# Minibinder edits against aspartate carbamoyltransferase

Target, aspartate carbamoyltransferase from the FCB group: MPDEHDHRAHHDADTSRTHRQAEVAARGAEVMPFDLDRTIHVFEETEDGGVQRVLVRDEEDREQVVLIRQHLREQAARFARGDFSAPAQIHGEAMPGLRELASGAARLEVRYEDIPGGALIRYVSSDTALVRALHRWFAAQRRDHGRHARGH

Starting 92-residue binder: QSANGEKFNRKRLKKRFPGFTDKDFNRFYDFADGFWSAFYSGDGLEDALRFLRENRKEFESPDFAEILILMLKALLKPDDYAALKRLVKELQ

Folding the sequences together gives this model.
């Protein structure tokens, strides 16, 4: 009797997570104009919302900063009107929290800001259910992006 | 690697535009940052067109203009791209 259930389970989980992250990166490359290996996504929850940053890994990477800012300006405008189709294309329609954010967009403040090395989108809501949906969405984003994302 | 990140790689662009120095690229990306700020402003395309006219001296460099046209083609919808490309060509 092979004793492979723990090894197989760890292998299968790692392989599934790696496969999922590779799929997300491939779909991300079709949507995001910046290079995922030269940048980092940061998803940080706050009490009343959250902050999504995209930053270059090399502070001198000026061309990637320009591409980050172009993309996040567009995405912030889309999110503000309830259009979450780019994340849906990258992560799938069933991504945690995404449907709630799209349907609740009128109760979600979405603001773009330039920052050194890239840009951020700040999300704020007084609707605690919507904030919880945003937090689920952020957690799912960190899982899906793997080495391209972090919490802080 | 992202296909767009590869296209706008400074090393690859230097190969295509060998006379465009690091100083030229820095100037271009400062310009591009201002351009995108204008494009995503309240009047959108109109603010972007105005930005091009206000910065027309940059298009005395054919390489600068061509790199901009490559970026516009990669990132914009066809109608916006066509309008902005037309103006860049007129300002050269």
């Amino acid at each position: 009797m092979p004793d492979e259930h723990d090894h197989r389970a760890h292998h299968d989980a790692d392989t599934s997570r790696t496969h999922r992250q590779a799929e997300v990166a491939a779909r991300g490359a079709e949507v995001m104009p910046f290079d995922l290996d030269r940048t980092i996504h940061v998803f940080e929850e706050t009490e009343d919302g959250g902050v999504q940053r995209v930053l270059v890994r090399d502070e001198e990477d000026r061309e990637q900063v320009v591409l980050i800012r172009q993309h996040l300006r567009e995405q912030a405008a889309r999110f503000a009107r309830g259009d979450f189709s780019a994340p849906a294309q990258i992560h799938g329609e069933a991504m945690p929290g995404l449907r709630e954010l799209a349907s609740g967009a009128a109760r979600l403040e979405v603001r773009y800001e330039d920052i050194p090395g890239g840009a951020l989108i700040r999300y704020v809501s007084s609707d605690t259910a919507l904030v919880r949906a945003l937090h689920r969405w952020f957690a799912a984003q960190r899982r899906d992006h793997g080495r391209h994302a972090r919490g802080h | 690697q992202s296909a767009n990140g590869e296209k706008f790689n400074r090393k690859r662009l230097k190969k295509r535009f060998p006379g465009f120095t690091d100083k030229d690229f820095n100037r271009f990306y400062d310009f591009a940052d201002g351009f995108w700020s204008a494009f995503y402003s309240g009047d959108g395309l109109e603010d972007a067109l105005r930005f091009l006219r206000e910065n027309r001296k940059e298009f005395e460099s054919p390489d600068f203009a061509e790199i901009l046209i490559l970026m516009l083609k990669a990132l914009l919808k066809p109608d916006d791209y066509a309008a902005l490309k037309r103006l860049v060509k007129e300002l050269q």

All structures and changes in binding described here are computational predictions, not experimental observations.

## Step 1: D33E

D33E left predicted binding about the same. The binder's D33, in helix 2, formed a salt bridge with target R69 while lying near the like-charged D114. Glutamate kept both relationships, and its longer side chain also reached target V66. Elsewhere, binder S2 lost contact with target D35. Either acid appeared to serve here, and the starting design remained the running best.

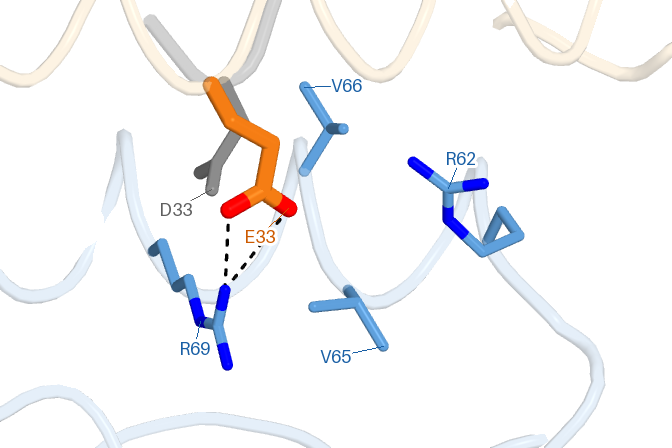
D33E, with the old side chain in gray, the new one in orange, and target R62, V65, V66 and R69 in blue. The close-ups each come from a single predicted structure, whose polar contacts are dashed; only those that persist from model to model count as bonds in the text.

## Step 2: W36F

With W36F, predicted affinity increased. The tryptophan in binder helix 2 had rested against target Q70. Phenylalanine kept that contact and added V66, although binder S2 again lost target D35. The smaller ring may have fitted more snugly against the target helix, where valine offered a nonpolar partner. W36F was carried forward.

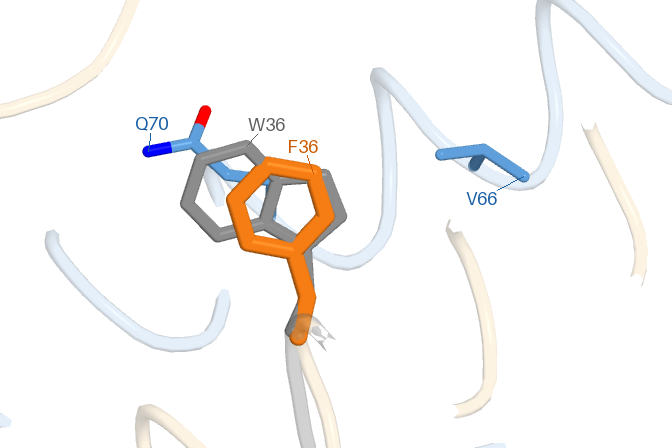
W36F beside target V66 and Q70.

## Step 3: F8L

F8L ranked level with the running best. In the binder's N-terminal loop, F8 had leaned on target L67, whereas leucine only grazed L67 and E63. Binder Q1 and S2 meanwhile gained hydrogen bonds to the target backbone at A29, M32 and P33, which may have offset the looser packing. F8 stayed.

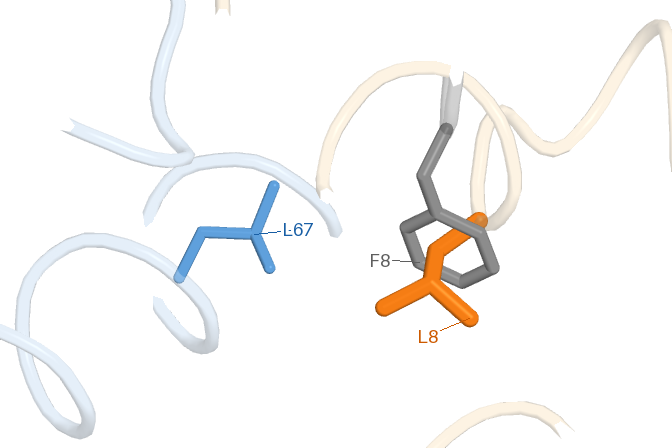
F8L next to target L67.

## Step 4: D33H

D33H was computed to be unfavorable. The salt bridge with target R69 disappeared and the binder took a different pose, in which histidine hydrogen-bonded to the backbone of target Q89 and touched G92. Losing the negative charge probably weakened the preference for the original site. The edit was dropped.

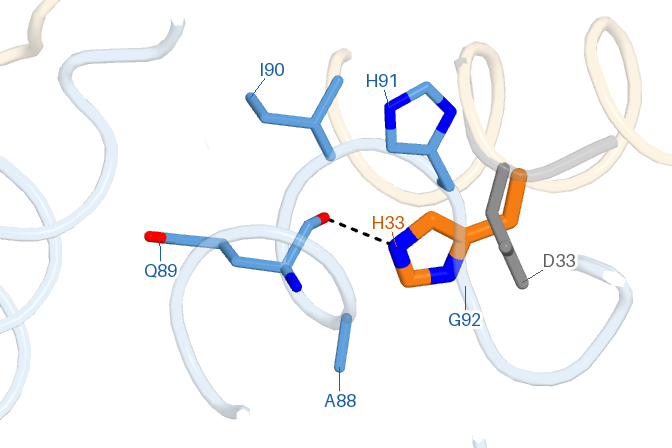
D33H near target Q89 and G92, with the old binder laid onto the new pose.

## Step 5: Y29G

Predicted binding was much weaker with Y29G. The tyrosine in binder helix 2 had spread across target R62, E63 and V66, and without it no reliable placement of the binder emerged. Glycine offers no side chain to cover that surface and also tends to destabilize helices, so both effects may have contributed. Y29 was retained.

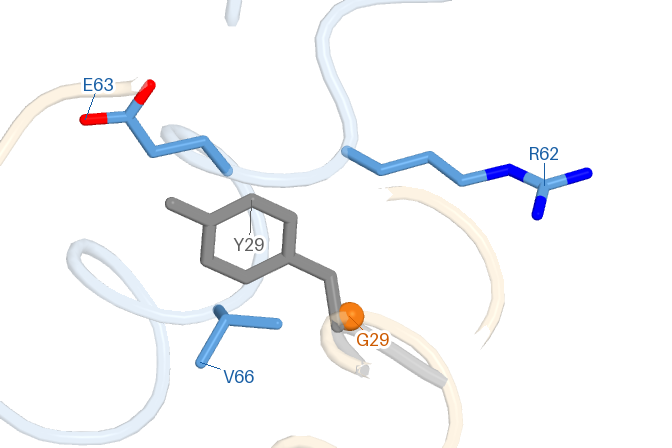
Y29G with target R62, E63 and V66, the variant laid onto the earlier design's pose.

## Step 6: D33R

D33R came out far behind in the prediction. Where aspartate had paired with target R69, the edit would have set one arginine against another, and the binder's position became uncertain. Together with the glutamate and histidine results, this suggested that position 33 needed a negative charge and tolerated a positive one least. D33 was kept.

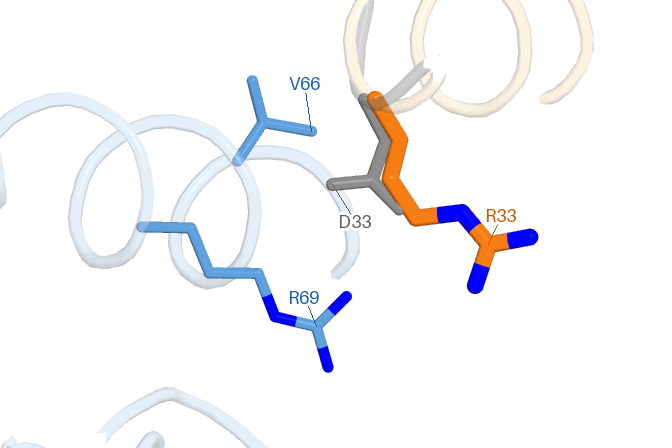
D33R with target V66 and R69, the variant laid onto the earlier design's pose.

## Step 7: K85E

K85E was computed to be favorable. Neither residue at this position in binder helix 5 made lasting contact with the target. The gains appeared elsewhere: binder K7 settled against target A29 and hydrogen-bonded to the backbone of M32, and binder L75 reached target L67. An indirect effect on the binder's charge or fold was possible, but the contacts did not show how the edit acted. K85E joined W36F in the running best.

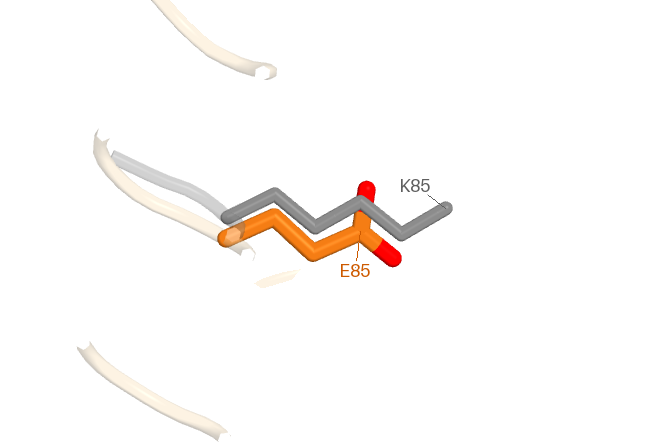
K85E, with no target residue close enough to be drawn.

## Step 8: D30M

Predicted affinity decreased sharply with D30M. The aspartate in binder helix 2 had formed a salt bridge with target R62, while methionine found no steady partner. Binder K7 also slipped off target A29. An uncharged side chain could not replace the ion pair, which likely accounted for much of the loss. D30 stayed.

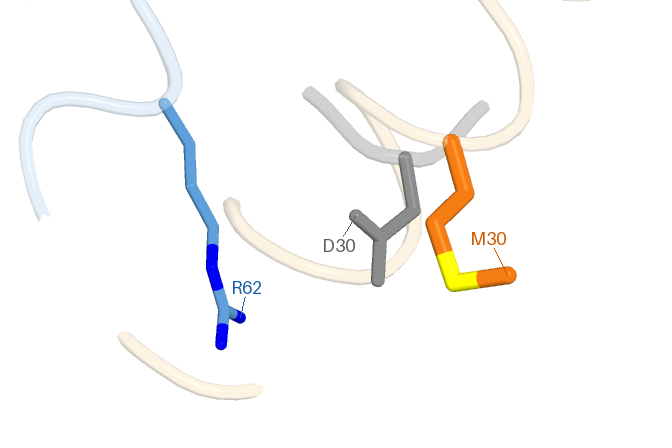
D30M near target R62.

## Step 9: L52I

L52I made no clear difference to predicted binding. This position in binder helix 3 had no consistent target contact with either isomer. In the N-terminal loop, binder G5 gained a backbone hydrogen bond with target P33, while K7 let go of target A29 and M32. The conservative swap was tolerated but not adopted.

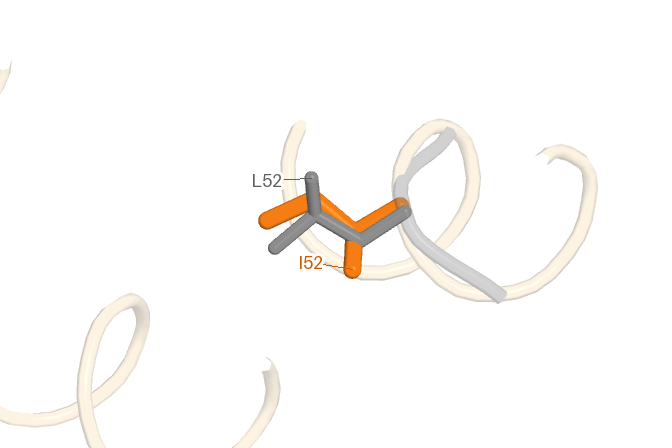
L52I, with no target residue near enough to show.

## Step 10: Y40M

Y40M ranked far lower than the running best. Y40, in binder helix 2, had hydrogen-bonded to target Q70 and lain against Q70, R73 and E74. With methionine, the prediction gave no dependable binding pose. A flexible, nonpolar chain presumably could not stand in for a broad ring and hydroxyl on this polar patch, and the edit was discarded.

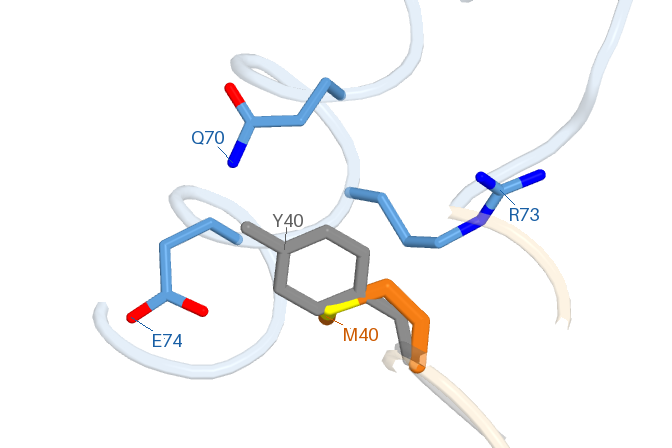
Y40M with target Q70, R73 and E74.

## Step 11: Y40N

Y40N also gave much weaker predicted binding. Of the tyrosine's target partners, asparagine touched only R73. The pose shifted, and binder K7 lost its hydrogen bond to target M32 while binder N26 came away from target R62. Since neither a small polar residue nor methionine sufficed, the site seemed to need tyrosine's combination of reach, flat surface and hydrogen bonding. Y40 remained.

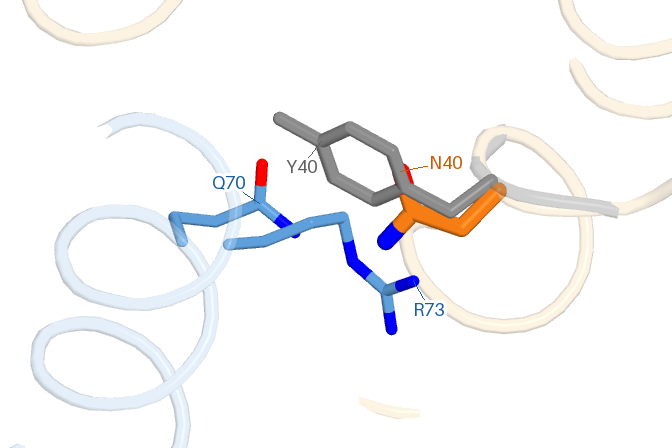
Y40N near target Q70 and R73, with the old binder laid onto the new pose.

## Step 12: N4L

Predicted affinity was essentially unchanged by N4L. N4, in the binder's N-terminal loop, had only brushed target A29, whereas leucine made nonpolar contact with target P33. Binder S2 gained hydrogen bonds to the target backbone at A29 and M32, and F8 touched target L67. However, binder K7 lost A29 and M32, and R10 lost its backbone hydrogen bond to target E63. The loop apparently traded one set of contacts for another, and N4 was kept.

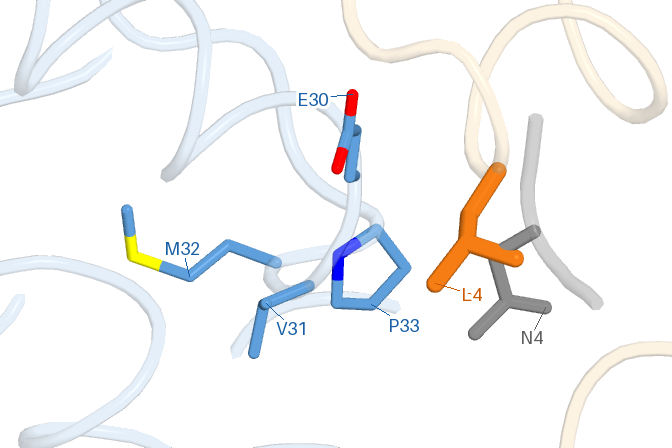
N4L alongside target E30, V31, M32 and P33.

## Step 13: L75N

L75N was computed to be strongly unfavorable. The leucine in binder helix 4 had nestled among target P33, L67 and Q70, and the asparagine variant could not be placed with confidence. Proline and leucine make this patch largely hydrophobic, so a shorter, polar amide was probably a poor match. L75 was retained.

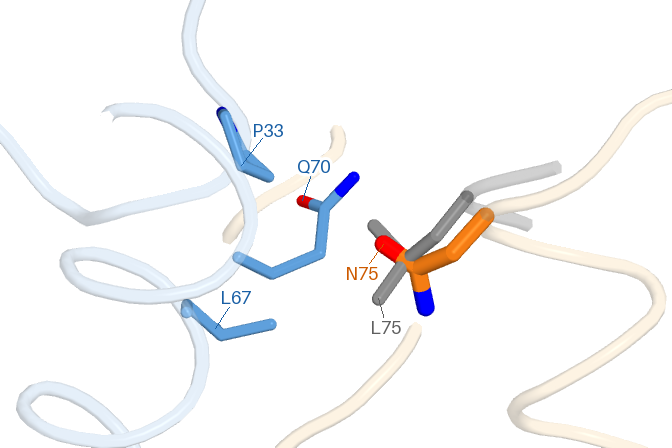
L75N with target P33, L67 and Q70.

## Step 14: K7L

K7L came out behind in the prediction. From the binder's N-terminal loop, K7 had touched target A29 and P33 and hydrogen-bonded to the backbone of M32 and F34. Leucine, which has neither a charge nor a side-chain hydrogen-bond donor, held no stable contact. A nonpolar residue seemed ill-suited to this spot, and K7 stayed.

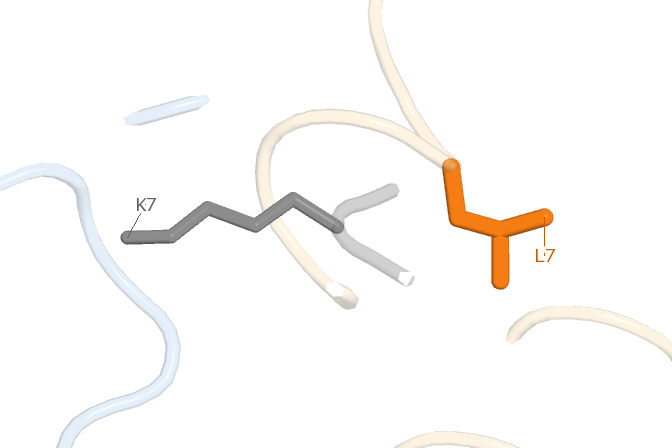
K7L, with the old binder laid onto the new pose and no target residue close enough to be drawn.

## Step 15: K7R

K7R ranked about even with the running best. The pose shifted, and arginine gave up the lysine's contacts, only skimming target E30. Those particular contacts therefore looked dispensable and could not by themselves explain the leucine result. A long, positively charged side chain may have been what mattered. The running best was unchanged.

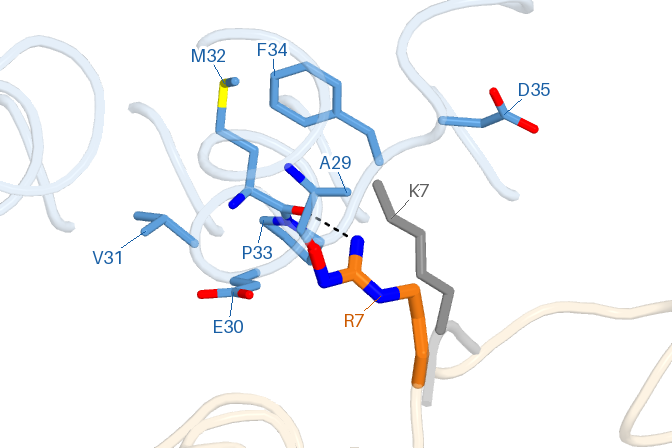
K7R beside the target stretch from A29 to D35.

## Step 16: R10S

With R10S, predicted affinity increased greatly. R10, in binder helix 1, had formed a salt bridge with target E63 in the starting design, but in the running best it held E63 only through a backbone hydrogen bond. Serine kept that bond and added another from its side chain. Binder D33 also gained a salt bridge with target R73. The short hydroxyl side chain probably let the backbone and side chain grip the carboxylate together, and removing the bulky arginine may have improved the overall seating. R10S was carried forward.

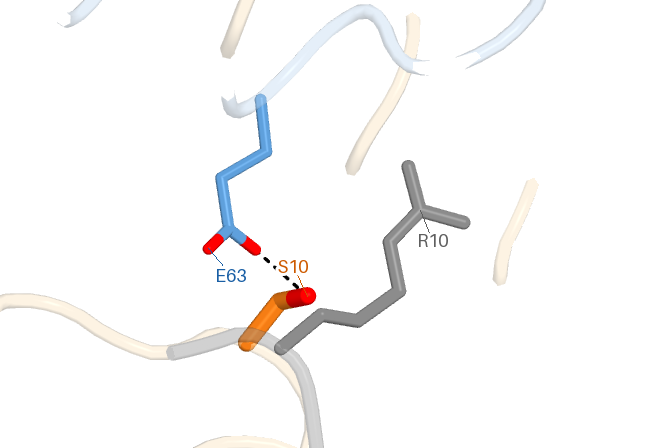
R10S next to target E63.

## Step 17: S61N

S61N was neutral in the prediction. The position lay in a binder loop, and neither small polar residue engaged the target in any sustained way. The edit was not taken up.

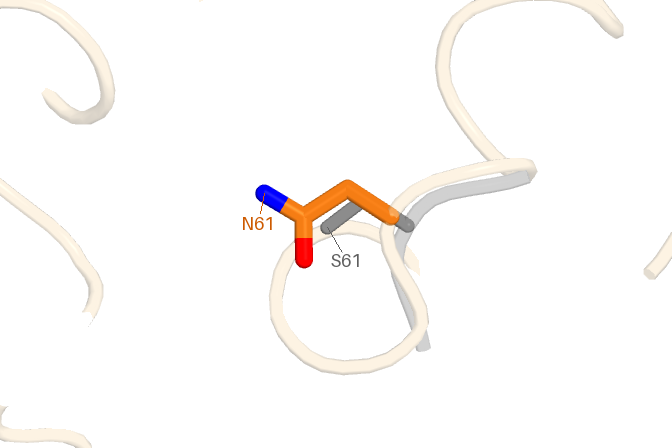
S61N, with no target residue within drawing range.

## The best design

The best design carried R10S/W36F/K85E. It ranked far higher than the starting binder, and its interface was predicted with confidence.

Final sequence: QSANGEKFNSKRLKKRFPGFTDKDFNRFYDFADGFFSAFYSGDGLEDALRFLRENRKEFESPDFAEILILMLKALLKPDDYAALERLVKELQ

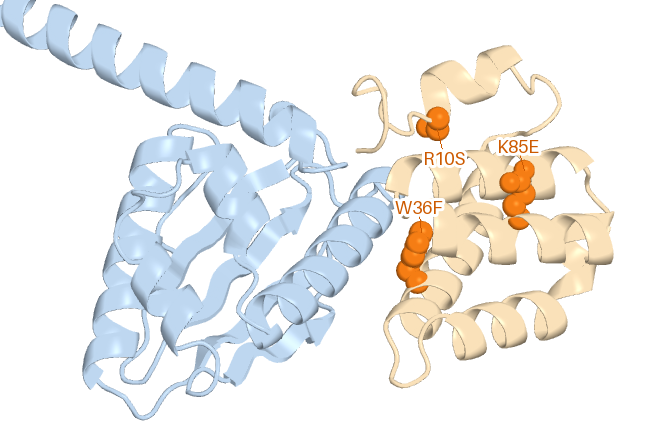
The whole final complex, with the target in pale blue, the binder in pale orange, and the side chains changed by R10S/W36F/K85E as orange spheres.

## What this target wants from a binder

The predictions favored laying binder helix 2 along the target's helical surface from R62 to E74, with acidic residues facing its arginines. Binder D30 paired with target R62, and D33 with R69 and R73. Glutamate was tolerated at position 33, but removing the negative charge at either position weakened predicted binding.

Aromatic side chains covered the surface around those charges: binder Y29 over target R62, E63 and V66, F36 over V66 and Q70, and Y40 over Q70, R73 and E74. Phenylalanine was preferred to tryptophan at position 36. Outside helix 2, the predictions favored serine at binder position 10 to hydrogen-bond with target E63, and hydrophobic L75 against target P33 and L67. Lysine or arginine suited binder position 7, and glutamate was favored at 85 for reasons the contacts left unclear.

The edits most disfavored in the predictions put a positive charge opposite target R69, replaced the acid opposite R62, removed the ring of binder Y29 or Y40, or made position 75 polar. The edits tried at binder positions 4, 8, 52 and 61 had little predicted effect, even when they created new loop contacts.